Biochemist: A glutamate on a loop, with a second one beside it and helices nearby, marks this site on bacterial phosphoribosylglycinamide formyltransferase. Our binder is a nanobody, numbered sequentially along its chain.

The target: MSKPKSVAHSRLIERLRQVCLAFPETFEKIAWKTPTFRVDQKKGKMFVLYSDPEAGRPALWCKGEEGAQEALVGVDPERFFRPPYLGVKGWIGIYLDRRVSWKEVRSLVEASYRLVAPARLAGQLDAPADLEVEE

The starting nanobody: EVQLAESGGGLVEPGGSLRLSCAASGRDFTISPSGWGRQAPGKQRELVATILYNGYPVYVDSVKGRFTISRDNAKNTVYLQMNSLKPEDTAVYYCNAHWRDANGKGELSWGQGTQVTVSS

The two are predicted to dock like this:
């Protein structure tokens, strides 16, 4: 059933676009034949990469605070991994082919954005109740 | 340099609860990520739970739904609420924390450990 797999991957990338492009001054750019999400039109620094390899599992890669990759991969290696190339820089891979919490995805993507974005843009994200919205 | 002091361990019956605390002290005070590991006799230390700077928690599957990690930034303290304890949870529990020294260099510290024994 090749078409259902194609449709499912289209829904994943569309949902990821909704998350990533909601942050200030973000845009999508194709790099390495895959969607990447970047901030600051002049610098264009990447904060998320969507990975959909033919022989692998769909995932996003995002930048982690120092120590976060080790902590997340150590606690849940079935969901978190060290991506190629960027893993040595502390980036975190997150598989999207299991039942994923998009609240979790948004939280981790925001953390990556804050690490990458200029301070003035990161400062616009003052929403301290975001993690407590769904009691 | 950050120093970590665990407390709250002890002996408890299966099905019982314990709350571990880990107080961080020292020169600098953004501790993140921070978390808990455990080491059962004759086994390697395994990570159990971690909490990120933004407060997002992640757990190993064997404790999910039973353990809750939380952090009080005002007290520089990380907690592990352990409910529905099982004999296989018996271990020395170690707190850990990542922090940055005065030069911005990342460091990882571990506490001395607190014994948790779940025994019928």
């Amino acid at each position: 059933m090749s078409k259902p797999k194609s449709v499912a991957h289209s829904r994943l990338i569309e949902r990821l676009r909704q998350v990533c492009l909601a942050f200030p001054e973000t845009f999508e750019k194709i790099a390495w034949k895959t969607p990447t999400f970047r901030v600051d039109q002049k610098k264009g620094k990447m904060f998320v990469l969507y990975s959909d390899p033919e022989a692998g599992r769909p995932a996003l890669w995002c930048k982690g605070e120092e120590g976060a990759q080790e902590a997340l991969v150590g606690v849940d290696p079935e969901r978190f991994f060290r991506p190629p190339y960027l893993g040595v820089k502390g980036w975190i891979g997150i598989y999207l082919d299991r039942r994923v919490s998009w609240k979790e995805v948004r939280s981790l993507v925001e953390a990556s954005y804050r690490l990458v974005a200029p301070a003035r843009l990161a400062g616009q994200l003052d929403a301290p109740a975001d993690l407590e919205v769904e009691e | 340099e950050v120093q970590l002091a665990e407390s709250g361990g002890g002996l408890v019956e299966p099905g019982g609860s314990l709350r571990l605390s880990c107080a961080a002290s020292g020169r600098d005070f953004t501790i993140s990520p921070s978390g808990w590991g455990r080491q059962a006799p004759g086994k390697q230390r395994e990570l159990v739970a971690t909490i990120l700077y933004n407060g997002y928690p992640v757990y190993v599957d064997s404790v999910k739904g039973r353990f809750t990690i939380s952090r009080d930034n005002a007290k520089n303290t990380v907690y592990l609420q352990m409910n529905s304890l099982k004999p296989e949870d018996t271990a020395v529990y170690y707190c850990n924390a990542h922090w940055r020294d005065a030069n911005g260099k990342g460091e990882l510290s571990w506490g001395q450990g607190t014994q948790v024994t779940v025994s019928s």

Structural biologist: Every structure and outcome here is predicted, not measured. That glutamate is target E65, hydrogen-bonded to the nanobody's CDR1 and CDR2. CDR2 also reaches the target's helical L72, V75, E104 and S107. The starting design is our reference until something outperforms it.

Biochemist: What do N54D in CDR2 and R100K in CDR3 do?

Structural biologist: The modelled interface deteriorates. N54 hydrogen-bonds to target S107, including its backbone, and R100 forms a salt bridge with target E66. Aspartate lacks the amide's donor, which may matter, but the variant has no reliable pose.

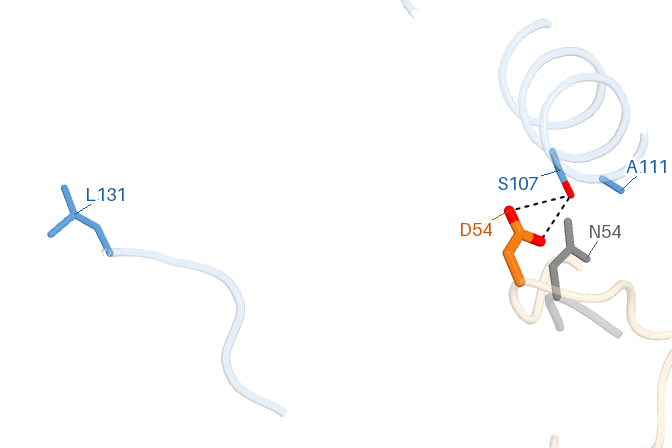
N54D near target S107 and A111, with the old side chain gray, the new one orange and target residues blue. Each close-up shows one of several predicted models, with close polar atoms joined by dashes; only those that persist from model to model count as bonds in the text.

Biochemist: And Y56K with V58I, both in CDR2?

Structural biologist: They underperform badly in silico. Y56 hydrogen-bonds to target E104, while V58 rests on target L72, V75 and F80. Lysine might seem suited to a glutamate, but the placement is too uncertain to show new contacts.

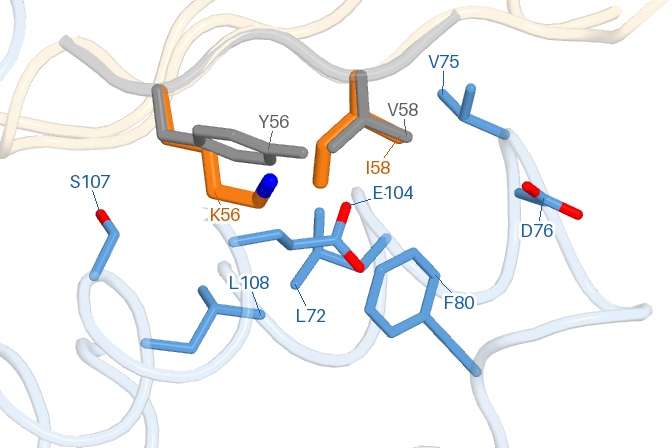
Y56K and V58I, overlaid on the earlier pose, near target L72, V75, F80 and E104.

Biochemist: How about P33K in CDR1, with N54Q and Y59D in CDR2?

Structural biologist: The modelled interface deteriorates sharply, with no dependable pose. P33 fits against target E65, G67 and A71, perhaps too snugly for lysine. But N54's hydrogen bonds are also at stake, and Y59 grazes target V75, so the cause stays open.

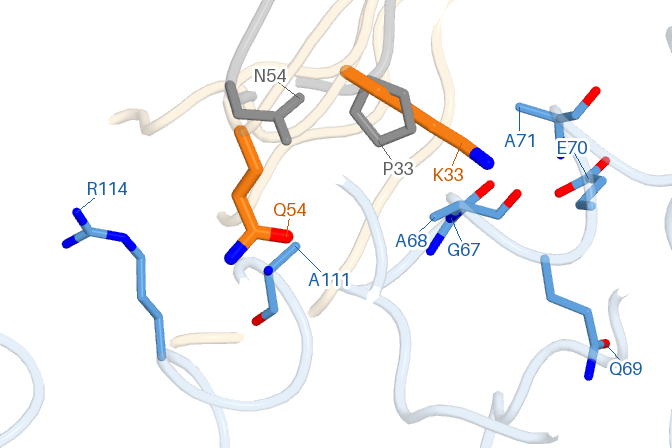
P33K and N54Q, overlaid on the earlier pose, near target G67, A71 and A111.

Biochemist: What comes of Y53P and Y56E in CDR2?

Structural biologist: This pair underperforms in silico. Y53 lies against target E65 and makes a backbone hydrogen bond to it. Proline could disturb that backbone, and E56 could repel target E104, though no trustworthy pose confirms either.

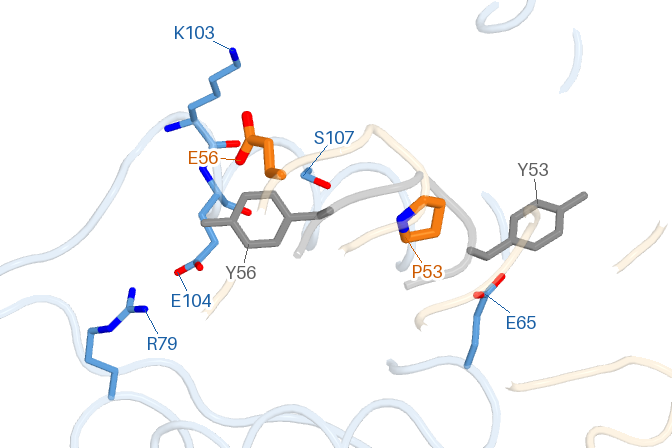
Y53P and Y56E near target E65, E104 and S107.

Biochemist: Next is Y53R, with G106S in CDR3.

Structural biologist: The modelled interface improves greatly, making this the reference. R53 keeps the backbone bond to target E65 without tyrosine's packing, and S106 leans on target E66, which glycine only brushed. Positive charge plausibly suits this acidic loop, but either replacement could be responsible.

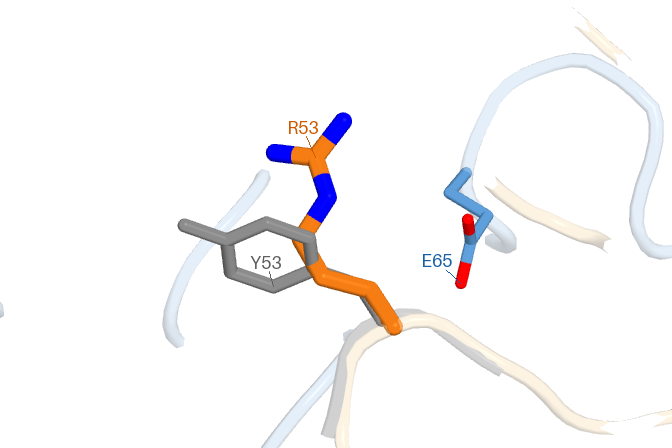
Y53R beside target E65.

Biochemist: What about L108E alone, in CDR3?

Structural biologist: In silico, it underperforms by a wide margin. The leucine only skims target E70, the glutamate finds no lasting partner, and binder P33 loses target A71. Added negative charge may be unwelcome near an acidic surface.

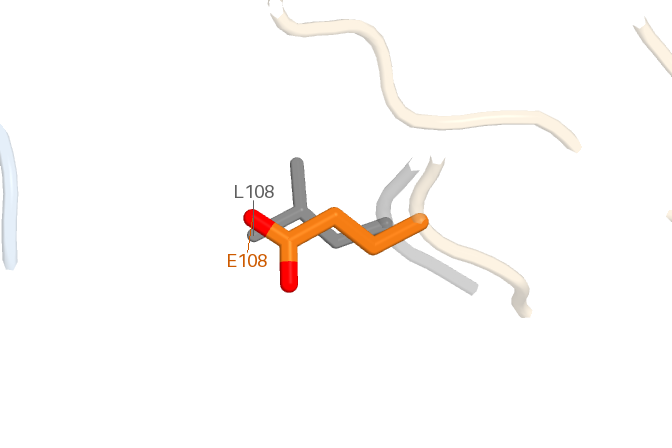
L108E, with the old binder overlaid on the new pose and no target residue close enough to draw.

Biochemist: And N54Q with H98K in CDR3?

Structural biologist: The modelled interface deteriorates severely. K98 keeps histidine's contact with target G67 and adds a salt bridge to target E70, while binder S106 gains a hydrogen bond to target E66. Q54, however, trades the bonds with target S107 for contact with A111. I suspect that loss outweighs the gains.

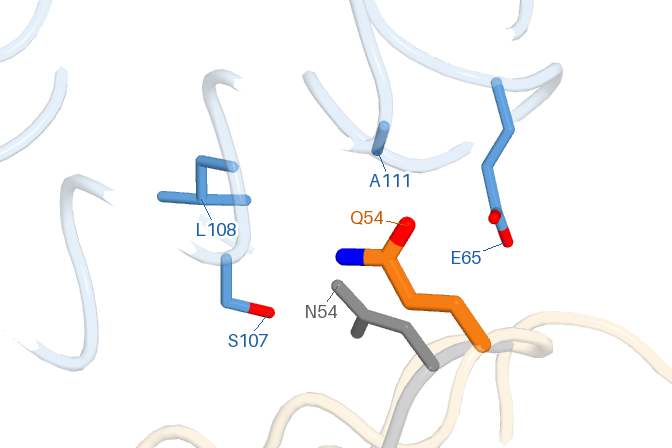
N54Q near target S107 and A111.

Biochemist: Does W99Y in CDR3 change anything?

Structural biologist: It performs about the same in silico, so the reference stays. Neither aromatic ring makes steady contact with the target.

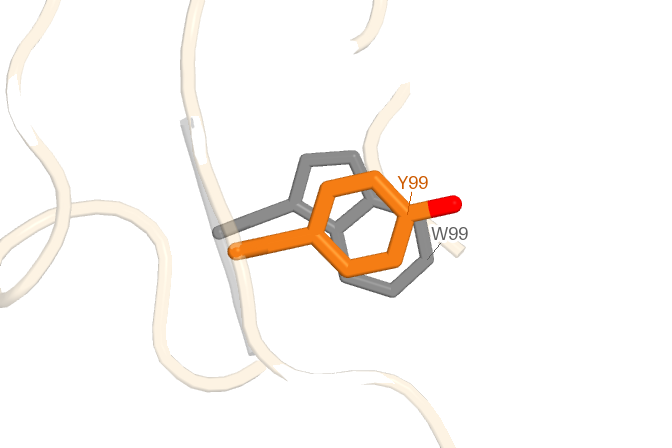
W99Y, with no target residue close enough to draw.

Biochemist: What of T50I and R53N, in CDR2?

Structural biologist: They underperform heavily in silico. I50 extends threonine's contact with target A71 to L72 and V75, and N53 packs against target E65, keeping the backbone bond. Yet binder P33 loses target A71, and N54 loses a bond to target S107. Extra bulk may shift the binder, or the missing charge may matter.

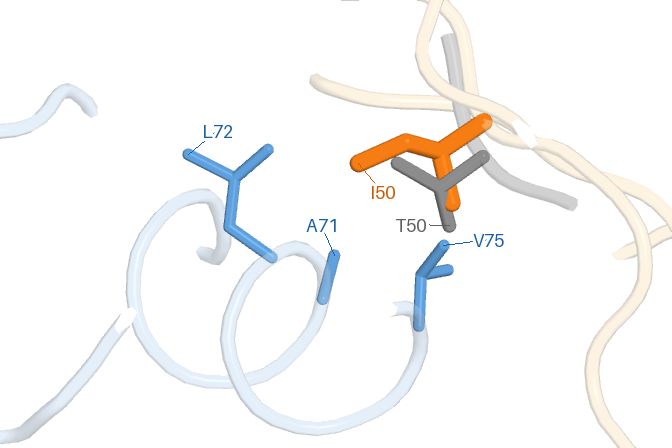
T50I against target A71, L72 and V75.

Biochemist: Then S32I in CDR1, together with Y56L and W99Y?

Structural biologist: The modelled interface improves, and all three enter the reference. I32 swaps serine's hydrogen bond to target E65 for packing against E65 and E66. L56 touches target E104, S107 and L108, where tyrosine by now touches only E104. Y99 remains uninvolved, and binder P33 loses several contacts. Broader packing at 32 or 56 is the likely benefit.

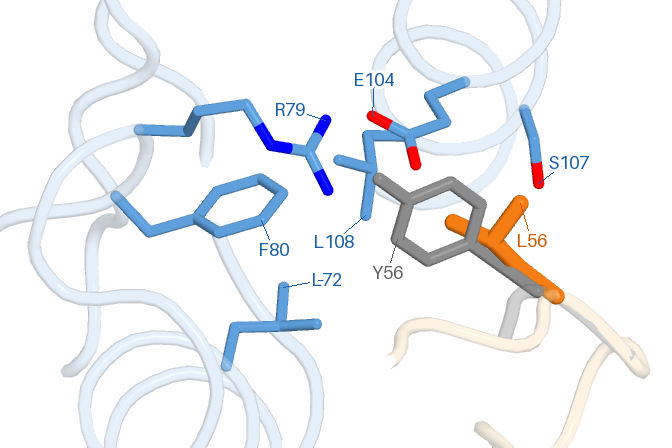
Y56L near target E104, S107 and L108.

Biochemist: How does P33R fare by itself?

Structural biologist: The modelled interface deteriorates steeply. Proline sits against target G67, whereas arginine contacts A71 instead and forms no salt bridge. As with lysine earlier, a long, flexible side chain seems a poor substitute for the compact ring.

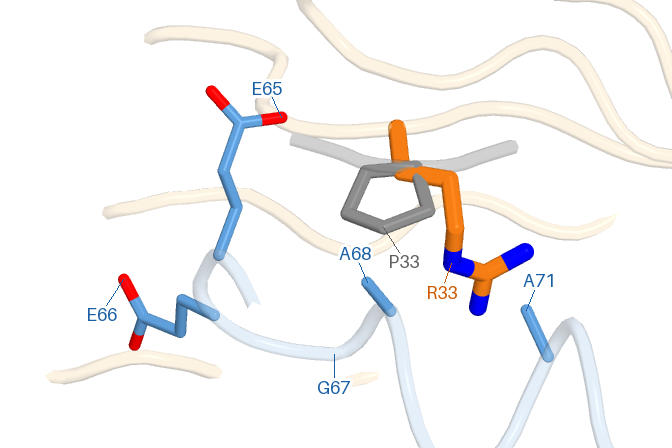
P33R near target E65, G67 and A71.

Biochemist: Now R53K, L56D and Y59S, all in CDR2.

Structural biologist: That variant greatly underperforms in silico and has no convincing pose. In the reference, R53 bonds to target E65 through the backbone, and Y59 just brushes target V75 and D76. Aspartate in place of L56 could clash electrostatically with target E104, but it isn't tested alone.

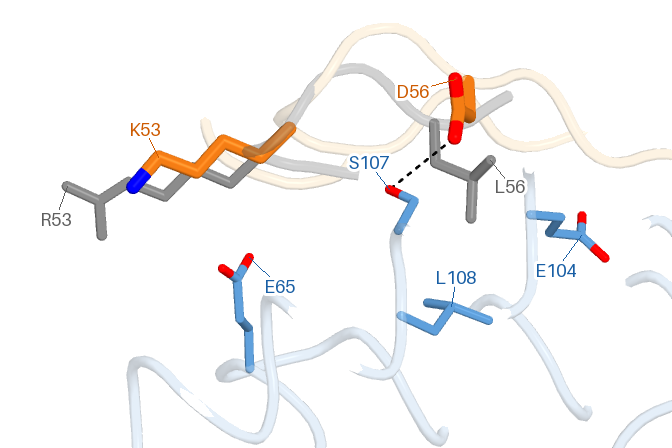
R53K and L56D near target E65, E104, S107 and L108.

Biochemist: And T50S with L56H?

Structural biologist: The modelled interface holds level, leaving the reference unchanged. H56 keeps leucine's contacts and hydrogen-bonds to target E104. S50 retains target A71 but loses V75, which binder framework residue V60 picks up. Both replacements may be tolerated, or their effects may cancel.

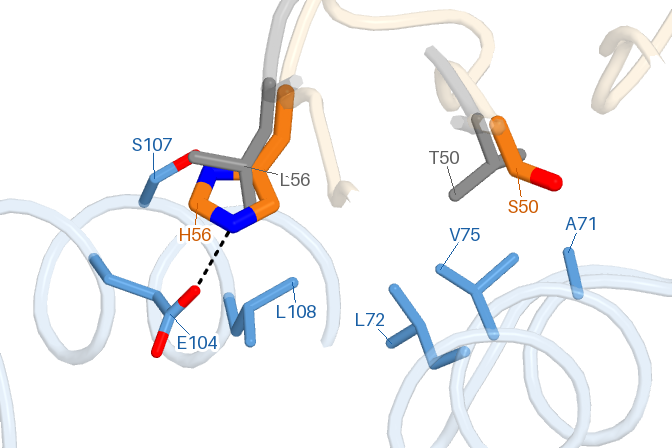
T50S and L56H near target A71, V75, E104 and S107.

Biochemist: What does I31K in CDR1 do?

Structural biologist: It outperforms in silico and becomes the reference. Isoleucine has no steady contact, and lysine scarcely reaches target E66. Binder R27 takes over the E66 salt bridge from R100, binder P33 and H98 gain target A71, and binder D61 loses a bridge to target R99. The benefit looks indirect, perhaps from charge complementarity.

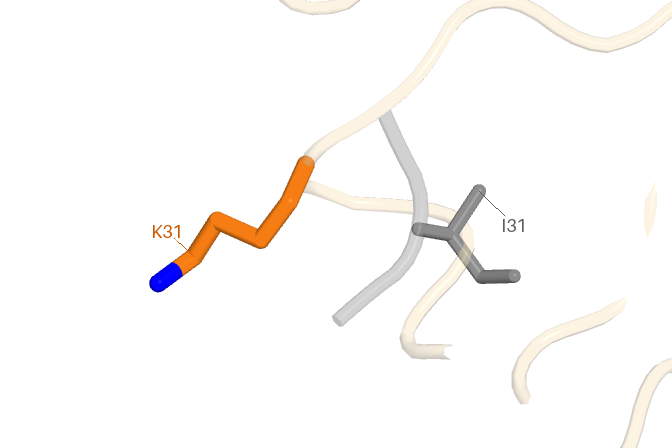
I31K, with no target residue close enough to draw.

Biochemist: How about T50N with V58I?

Structural biologist: The modelled interface is essentially no better or worse, so neither is kept. N50 holds target A71 but lets go of V75, while I58 extends valine's contact with target L72 to V75, D76 and F80. That hints that Y56K was the greater problem when paired with V58I.

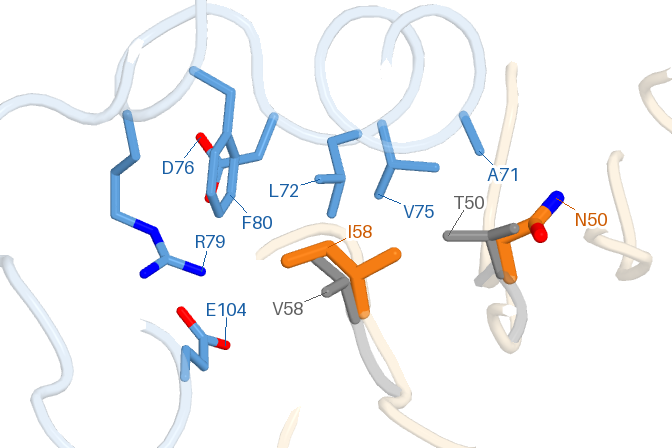
T50N and V58I near target A71, L72, V75 and F80.

Biochemist: Which design is best overall?

Structural biologist: The one carrying I31K, S32I, Y53R, Y56L, W99Y and G106S. It far outperforms the start in silico, with a confidently predicted interface.

Its sequence: EVQLAESGGGLVEPGGSLRLSCAASGRDFTKIPSGWGRQAPGKQRELVATILRNGLPVYVDSVKGRFTISRDNAKNTVYLQMNSLKPEDTAVYYCNAHYRDANGKSELSWGQGTQVTVSS

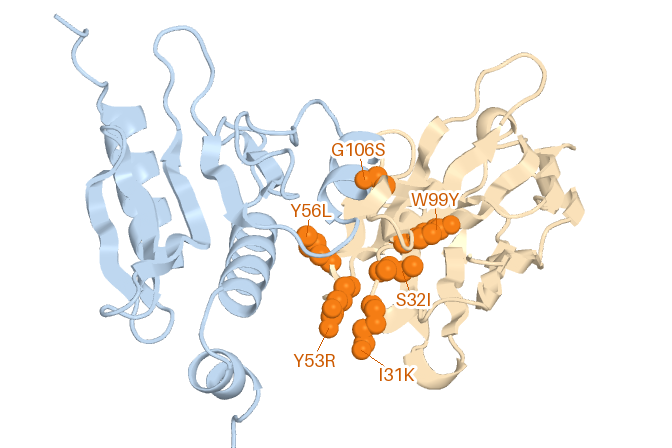
The final complex, with the target pale blue, the binder pale orange and side chains differing from the start as orange spheres.

Biochemist: So what does this target want from a binder?

Structural biologist: The predictions favor positive charge around target E65, E66 and E70, which form salt bridges with binder R53, R27 and R100, respectively, in the final model. They favor compact P33 against target G67 and A71, and N54's amide at target S107. Binder L47, L52, V58 and V60 supply hydrophobic cover for the helix bearing target L72 and V75. A small polar residue suits binder position 50, and leucine or histidine suits 56.

They disfavor arginine at binder position 33 and glutamate at 108. Charged residues at 56, isoleucine at 50 and replacements of N54 also look risky, though those appear only in rounds with several replacements.